Designing a minibinder against a putative flavin-nucleotide-binding protein

A tryptophan sits on a helix of the target, a putative bacterial flavin-nucleotide-binding protein, at a site made of helices, strands and arginine-bearing loops. A 74-residue minibinder faces it with two helices and a loop. All structures and outcomes here come from a structural model and are unverified predictions.

Target sequence: MRKMTETEINELVKNSNWATICTVTPDGLPYAIEATYFIDGKYIGFMINPRGRTMQNLKHNPNLILKITQASGDLSKWAGVSLFGTGQNITDSDAIRKGWELLGEVMNTDYTTVTEKCNNTEQRSPYLKCTISQITGRSS

Starting binder: SEEEERNALYALFREALAEFLAGNLSPEERKAKKSELKGYLNFYIVYYGGDPTATPEAREQQREMERDYREAMQ

Predicted structure:
């Protein structure tokens, strides 16, 4: 096991788009889900269920870890990156629309029609914006 | 209301799926329609999916959309 270089970490983060989101419940317990992420400037963004437990946990405790892992089938090659920071539910309608556009680029999916026809700017936002303060990475 | 919004989204999916299955789309239009259908399904799942308090109607809509999308993409 060795420390990853900053370049190796940046390449993994840029190219994975799949992470485990780890949050803390109001009772202080771990909770985790997996989701597709996109890059929004210097932030990492997700579009996740606004009624889900992750968003509820973040209202109580904004601290999170994003975990990105890869491993070959025989486990001879592997990498794990941990991104430490905070998550914020973004309610600005223009930011939410940008989040859907960025996610659409990652998933090769067109959200423009649904976001235009299903106006939900007054309701629950799915946009989790993550501000990362520390990154560590280890690999084979 | 949330239920009205959910049903409107479901109807958009159904209409787009009917257009896709009608077989009158050019190759470019077909590709765009696949992306549009995926968008409706994923947007539905983000807002209404995985909710243990979802009504039986909402759970059935999601199952139908997922099944029919999967079959149409075959």
């Amino acid at each position: 096991m060795r420390k990853m270089t900053e370049t190796e970490i940046n390449e993994l983060v840029k190219n994975s788009n799949w992470a485990t989101i780890c949050t803390v419940t109001p009772d202080g317990l771990p909770y985790a889900i997996e989701a597709t992420y996109f890059i929004d400037g210097k932030y990492i963004g997700f579009m996740i269920n606004p009624r889900g437990r992750t968003m509820q946990n973040l209202k109580h405790n904004p601290n999170l870890i994003l975990k990105i892992t890869q491993a070959s089938g025989d486990l001879s090659k592997w990498a794990g990156v941990s991104l430490f920071g905070t998550g914020q539910n973004i309610t600005d309608s223009d930011a939410i629309r940008k989040g859907w556009e960025l996610l659409g680029e990652v998933m090769n999916t067109d959200y423009t029609t649904v976001t235009e026809k299903c106006n939900n700017t007054e309701q629950r936002s799915p946009y989790l914006k993550c501000t990362i303060s520390q990154i560590t990475g280890r690999s084979s | 209301s949330e239920e009205e919004e959910r049903n409107a989204l479901y109807a958009l999916f159904r209409e787009a799926l009917a257009e896709f299955l009608a077989g009158n789309l050019s190759p470019e239009e077909r590709k765009a329609k696949k992306s549009e259908l995926k968008g409706y399904l994923n947007f539905y799942i983000v807002y209404y999916g995985g909710d243990p308090t979802a009504t039986p109607e909402a759970r059935e809509q999601q199952r139908e959309m997922e099944r029919d999308y999967r079959e149409a993409m075959q």

Mutations are always in the binder, and each variant is made from and compared with the best design so far. Binder positions 2 to 12 lie in the first helix, 35 to 48 in the second, and 51 to 53 in the loop.

Problem: How does the starting design respond to p.Glu2Trp, p.Ser35Arg, p.Tyr40Trp and p.Tyr47Trp together?

Solution: The variant is a much poorer predicted binder, with no reliable placement on the target. The original residues bridged to target Arg51, hydrogen bonded to the Asp110 backbone, and lay against Val114 and Pro126. Added bulk may be responsible, but no single mutation can be blamed.

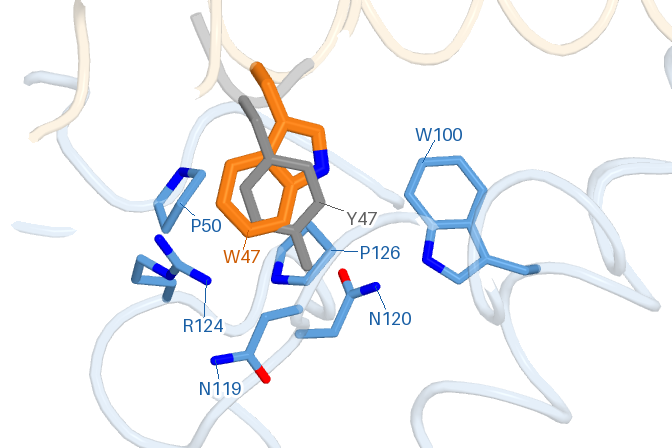
Close-up of p.Tyr47Trp near target Pro50, Arg124 and Pro126, with the old side chain gray, the new one orange and target residues blue. In every panel, a dashed line is a polar contact in that particular model; a bond that most other predictions lack is treated as absent in the text.

Problem: What follows from p.Lys38Arg, p.Phe43Met, p.Tyr47Gln and p.Tyr48Phe?

Solution: This variant falls far behind in the prediction. Binder Met43 still meets target Trp100 and Val114 but misses Cys118. Binder Gln47 hydrogen bonds to target Arg51 and Asn120, giving up the tyrosine's hold on Pro50, Arg124 and Pro126. Packing on target Thr109, Tyr111 and Thr113 also goes, suggesting a loosened second helix.

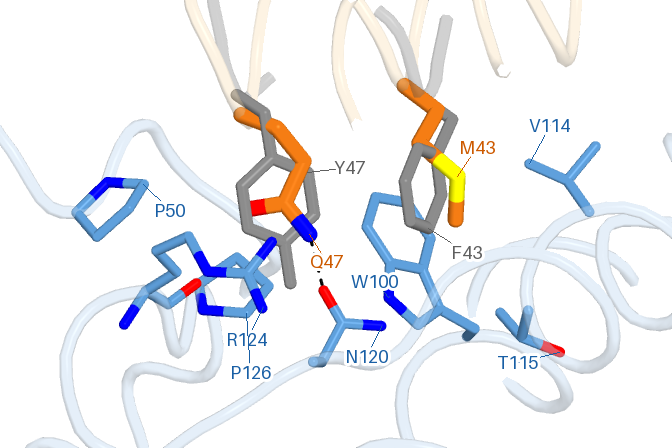
p.Tyr47Gln and p.Phe43Met with target Trp100, Val114, Arg124 and Pro126.

Problem: How do p.Leu12Val and p.Phe43Gln fare?

Solution: They give a poorer predicted binder. The shorter Val12 loses target Lys117. Binder Gln43 keeps target Trp100 and Val114 and bonds to the Tyr111 backbone, but leaves Cys118. An amide may fill this largely nonpolar patch less well than a ring.

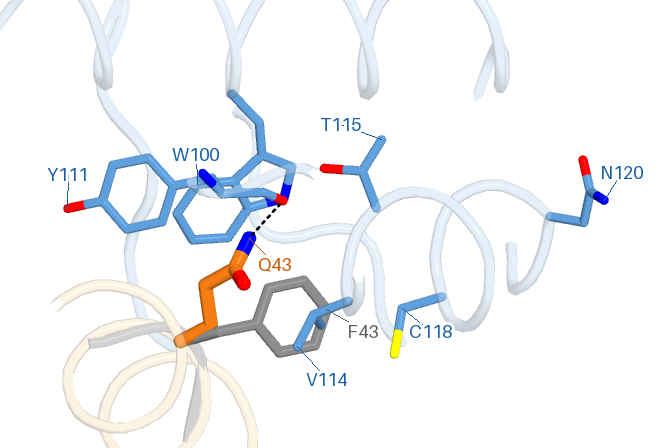
p.Phe43Gln beside target Trp100, Tyr111 and Val114.

Problem: What about p.Tyr40Phe, p.Phe43Ile, p.Tyr47Phe and p.Asp51Gln?

Solution: The variant comes out far behind, and the model cannot settle on a complex. These modest-looking changes remove the hydroxyl with which binder Tyr47 can bond to the target Arg124 backbone, the ring against Trp100, and the charge paired with Arg51. Their separate costs are unknown.

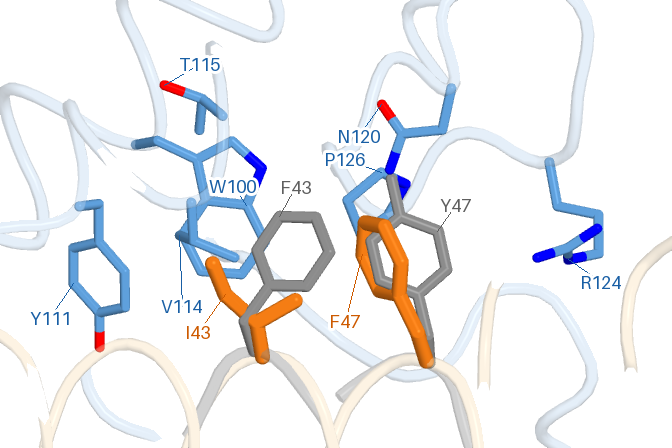
p.Tyr47Phe and p.Phe43Ile, overlaid on the earlier design's pose, with target Trp100, Val114 and Arg124.

Problem: Where do p.Asn42Thr and p.Tyr48Asp leave the design?

Solution: It ends up behind in the prediction. Binder Thr42 bonds to and rests on target Tyr111 as asparagine did, and position 48 only grazes the target either way. Packing on target Lys117 and Thr113 disappears while new hydrogen bonds form elsewhere, so the contacts offer no clear explanation.

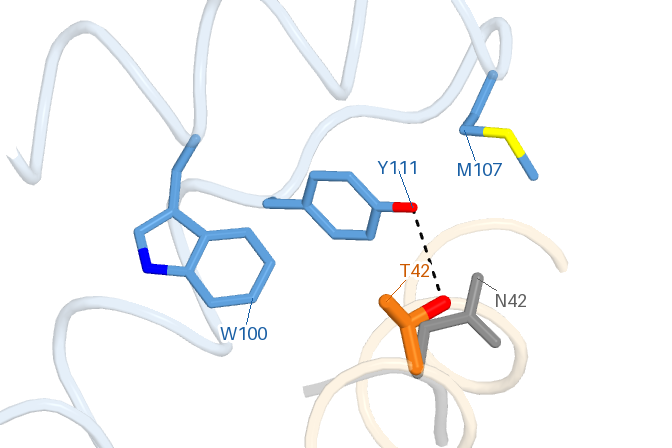
p.Asn42Thr next to target Trp100, Met107 and Tyr111.

Problem: What is the effect of p.Leu12Lys, p.Asn42Asp, p.Phe43Arg and p.Tyr48Asp?

Solution: The result is a far poorer predicted binder, lacking a dependable pose. Lysine replaces a leucine that lay along target Lys117, and arginine replaces the ring against Trp100 and Val114. Charge repulsion and the cost of burying a charge are plausible causes.

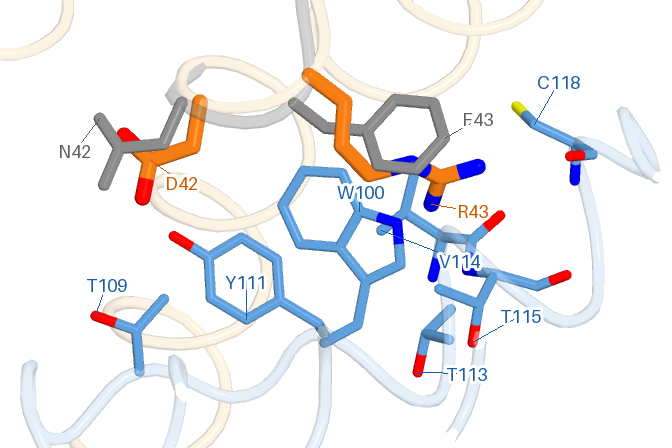
p.Asn42Asp and p.Phe43Arg, overlaid on the earlier design's pose, with target Trp100, Tyr111 and Val114.

Problem: What does p.Tyr47Lys do alone?

Solution: It puts the design far behind in the prediction, and no convincing complex forms. The tyrosine lay against target Pro50, Arg124 and Pro126 and bonded to the Arg124 backbone. A flexible, positive side chain probably suits this spot beside an arginine badly.

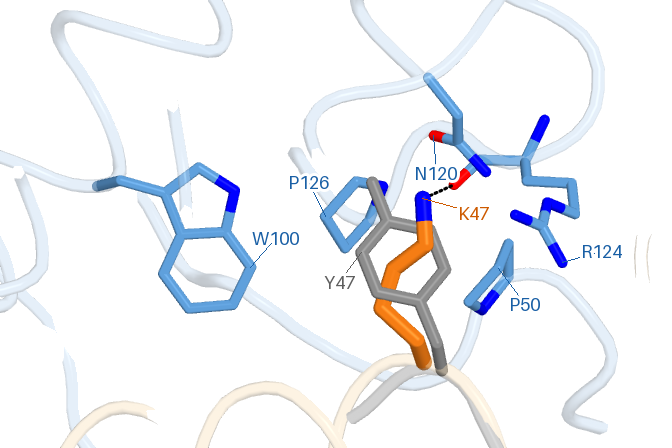
p.Tyr47Lys among target Pro50, Arg124 and Pro126.

Problem: And p.Tyr47Leu alone?

Solution: This too is a much poorer predicted binder, with an uncertain placement. Leucine is nonpolar enough for the target's prolines, but is shorter than tyrosine and has no side-chain group to bond with the Arg124 backbone. Hydrophobicity alone appears insufficient here.

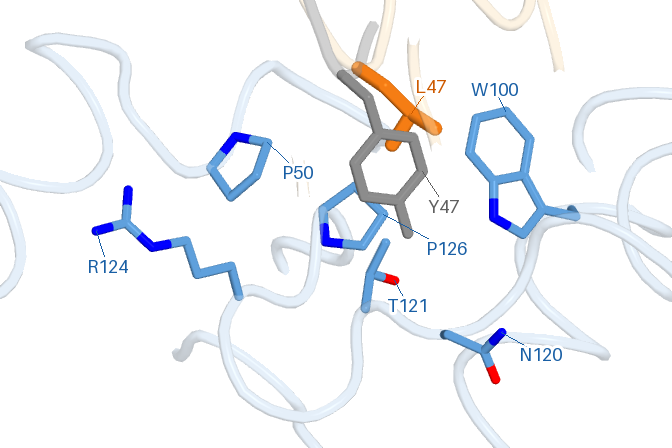
p.Tyr47Leu with target Pro50, Asn120, Arg124 and Pro126.

Problem: How do p.Glu2Gln, p.Glu5Ser, p.Asn42Ser and p.Tyr47Asn compare?

Solution: Together they land far behind, without a trustworthy modelled pose. The acids that paired with target Arg51 and Arg124 are gone, and the residues facing Tyr111 and Pro126 shrink. Given the single mutations at binder position 47, asparagine there might be enough to cause this.

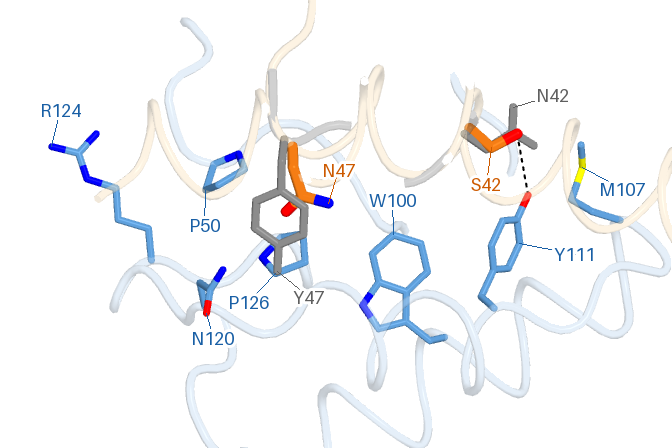
p.Tyr47Asn and p.Asn42Ser with target Tyr111, Arg124 and Pro126.

Problem: What comes of p.Glu2Phe with p.Leu12Ala?

Solution: The pair makes a poorer predicted binder. Binder Phe2 trades a salt bridge with target Arg51 for packing, and Ala12 loses target Lys117. Binder Glu36 and Tyr40 take up that lysine, but Tyr40 leaves target Thr113. As with valine earlier, shortening position 12 may contribute.

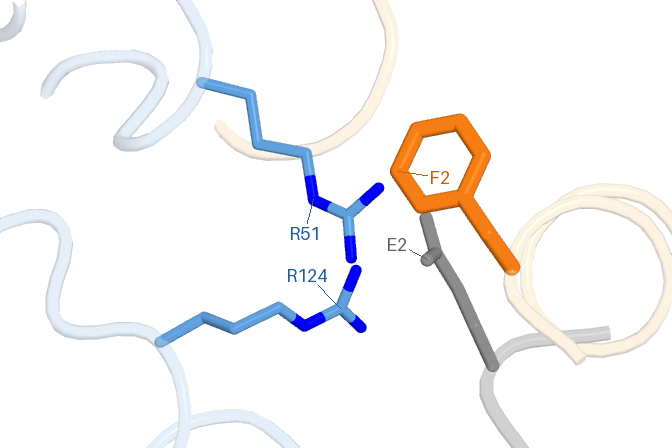
p.Glu2Phe near target Arg51 and Arg124.

Problem: What happens with p.Ala8Arg and p.Tyr47Gln?

Solution: The variant comes out ahead in the prediction and becomes the best design so far. Binder Arg8 reaches the target Lys117 backbone, where alanine made no lasting contact. Binder Gln47 keeps Pro126 and hydrogen bonds to the Arg124 backbone, contacts it lacked in the earlier glutamine variant. Its effect seems to depend on context, and neither mutation can take sole credit.

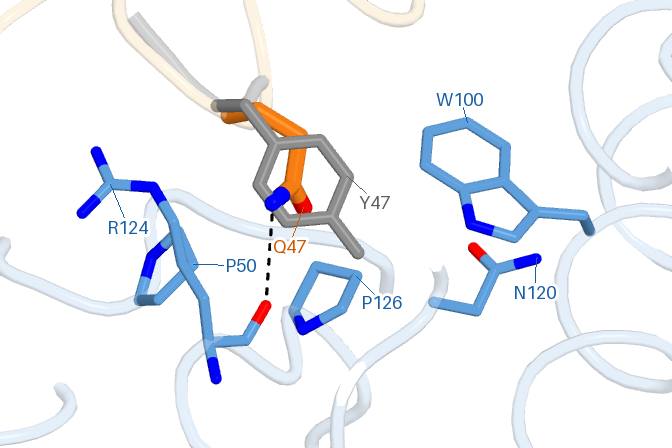
p.Tyr47Gln alongside target Pro50, Arg124 and Pro126.

Problem: How does this design take p.Arg8Glu and p.Phe43Glu?

Solution: It becomes a much poorer predicted binder that the model cannot place with assurance. Glutamate cannot donate arginine's hydrogen bond to the target Lys117 backbone, and an acid against Trp100 and Val114 is probably costly to bury.

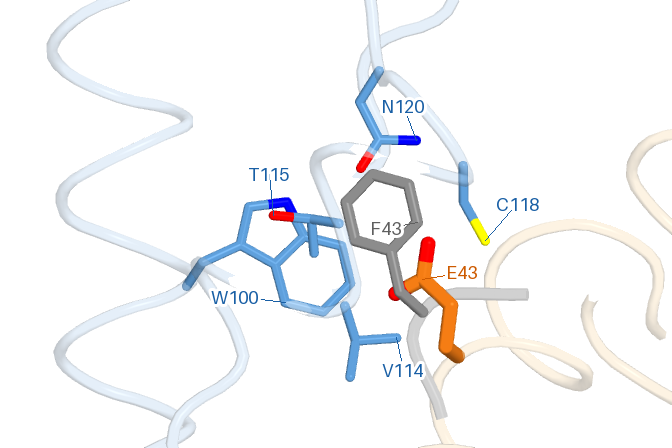
p.Phe43Glu facing target Trp100, Val114 and Cys118.

Problem: What do p.Arg8Trp and p.Gln47Glu bring?

Solution: They leave the design far behind in the prediction. Binder Trp8 lies on target Lys117 and Cys118, while binder Leu9 and Leu12 lose those same partners, suggesting displacement. Binder Glu47 bonds to target Asn120 instead of Arg124, perhaps because a carboxylate cannot donate a hydrogen bond to a backbone carbonyl.

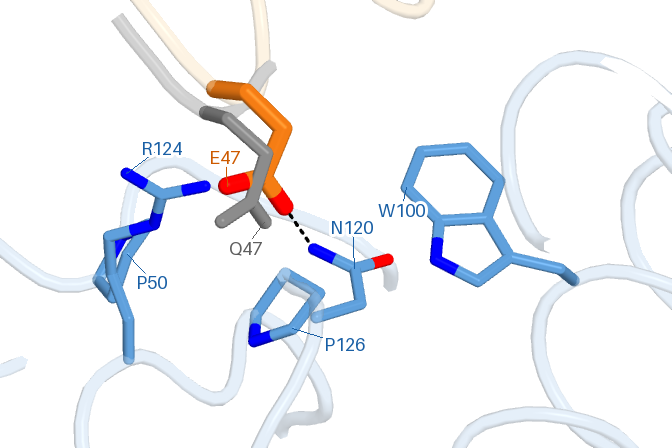
p.Gln47Glu with target Asn120, Arg124 and Pro126.

Problem: What does p.Glu2Met do alone?

Solution: The prediction is about level, and the mutation is not kept. Methionine rests against target Arg51 and Arg124, where glutamate formed salt bridges. Packing along the arginines apparently can stand in for charge pairing.

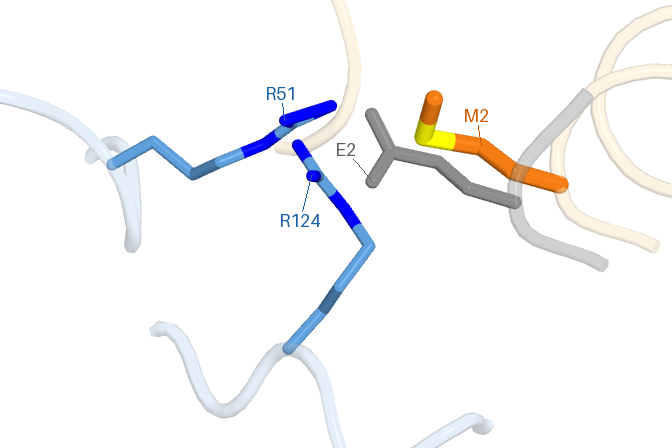
p.Glu2Met beside target Arg51 and Arg124.

Problem: What is the result of p.Lys38Pro, within the second helix?

Solution: It is a better predicted binder and is carried forward. Proline gives up hydrogen bonds to target Met107 and Thr109 but still packs on Thr109, and binder Ser35 gains a backbone-to-backbone bond with target Asp110. Binder Arg8 loses its hydrogen bond, and Gln47 loosens. Proline often disrupts helices, but here its compact ring may seat the helix closer to the target's loop.

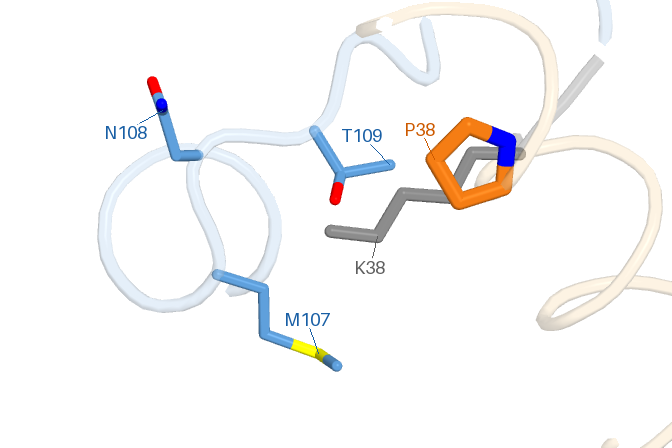
p.Lys38Pro by target Met107, Asn108 and Thr109.

Problem: How do p.Glu2Asp, p.Arg8His, p.Phe43Tyr and p.Gln47Tyr perform together?

Solution: They come out ahead in the prediction, and all are kept. Binder Asp2 preserves the salt bridges, while His8 only brushes target Lys117. Binder Tyr43 retains the ring's packing and adds target Thr115 and a hydrogen bond to Asn120. The restored Tyr47 packs against target Pro50, Arg124 and Pro126 and bonds to Asn49, Asn120 and the Arg124 backbone. The tyrosines are the likeliest contributors, though neither is tested alone.

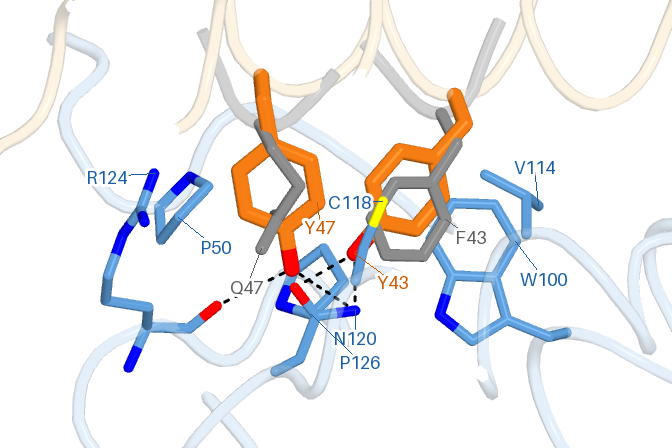
p.Phe43Tyr and p.Gln47Tyr with target Trp100, Asn120, Arg124 and Pro126.

Problem: What follows from p.Leu9Asn and p.Tyr47Arg?

Solution: The variant is a far poorer predicted binder. Binder Asn9 still touches target Cys118. Binder Arg47 keeps the bond to the Arg124 backbone and forms a salt bridge with target Glu122, but abandons Pro50, Asn120 and Pro126. The new bridge seemingly cannot repay those losses, although the polar Asn9 may share the blame.

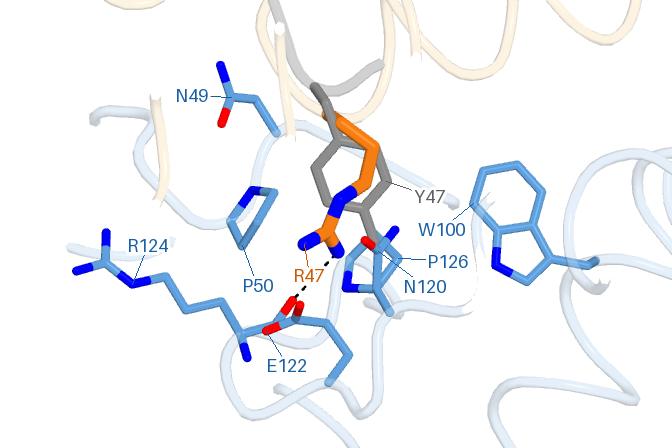
p.Tyr47Arg with target Pro50, Glu122, Arg124 and Pro126.

Problem: How do p.Asp2Trp and p.Leu9Ile fare?

Solution: They make little difference to the prediction and are not adopted. Binder Trp2 packs on target Arg51 and Arg124 in place of salt bridges, much as methionine did, and Ile9 keeps leucine's contact with target Cys118.

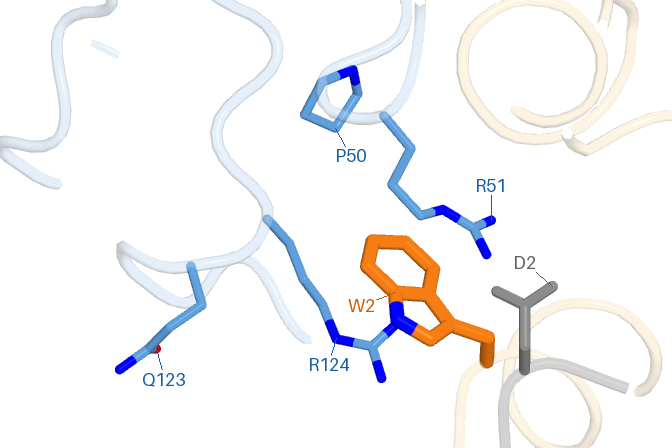
p.Asp2Trp near target Arg51 and Arg124.

Problem: What happens with p.Ser35Tyr and p.Asn42Met?

Solution: The design drops far behind in the prediction. Binder Tyr35 leans on target Thr109 and loses serine's bonds to the Asp110 backbone. Binder Met42 packs on target Leu103 and Tyr111 without asparagine's hydrogen bond. The first helix also loses its packing on target Cys118 and Lys117, so the larger side chains may shift the whole binder.

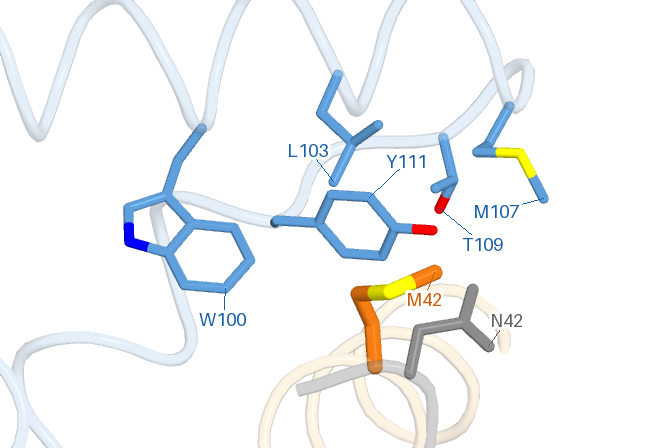
p.Asn42Met among target Leu103, Met107 and Tyr111.

The best design overall carries p.Glu2Asp, p.Ala8His, p.Lys38Pro and p.Phe43Tyr relative to the start, with position 47 back at tyrosine. It is a much better predicted binder than the starting design, and its interface is modelled with confidence.

Final binder: SDEEERNHLYALFREALAEFLAGNLSPEERKAKKSELPGYLNYYIVYYGGDPTATPEAREQQREMERDYREAMQ

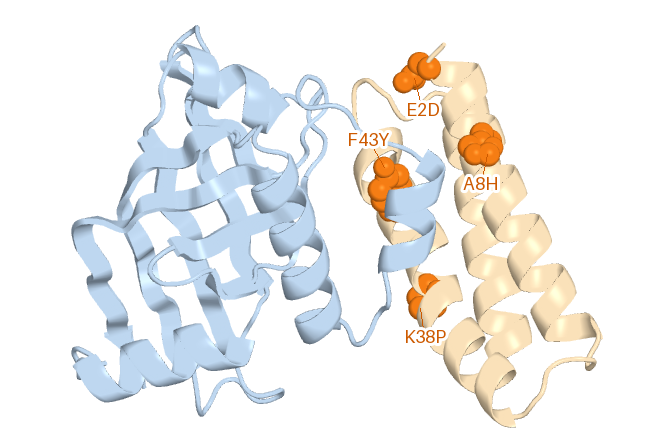
The final complex, with the target pale blue, the binder pale orange and side chains that differ from the start as orange spheres.

The predictions favor an interface carried by the second helix. Position 43 prefers an aromatic ring against target Trp100, Val114 and Cys118, with tyrosine also reaching Asn120. Position 47 favors tyrosine, which combines packing on target Pro50 and Pro126 with hydrogen bonding; glutamine serves only in some contexts. Binder Val46, never varied, packs on target Met47, Ile48 and Trp100.

Around this core, the predictions favor proline at 38 against target Thr109, and small polar Ser35 and Asn42 bonding to target Asp110 and Tyr111. In the first helix they favor leucine or isoleucine at 9 against target Cys118 and leucine at 12 along target Lys117. Position 2 accepts either an acid or a large nonpolar side chain beside the target's arginines.

The predictions argue against lysine or leucine at 47. Less certainly, since these came with other mutations, they disfavor other charged residues at 43 or 47, a shorter residue at 12, and bulk at 35 or 42.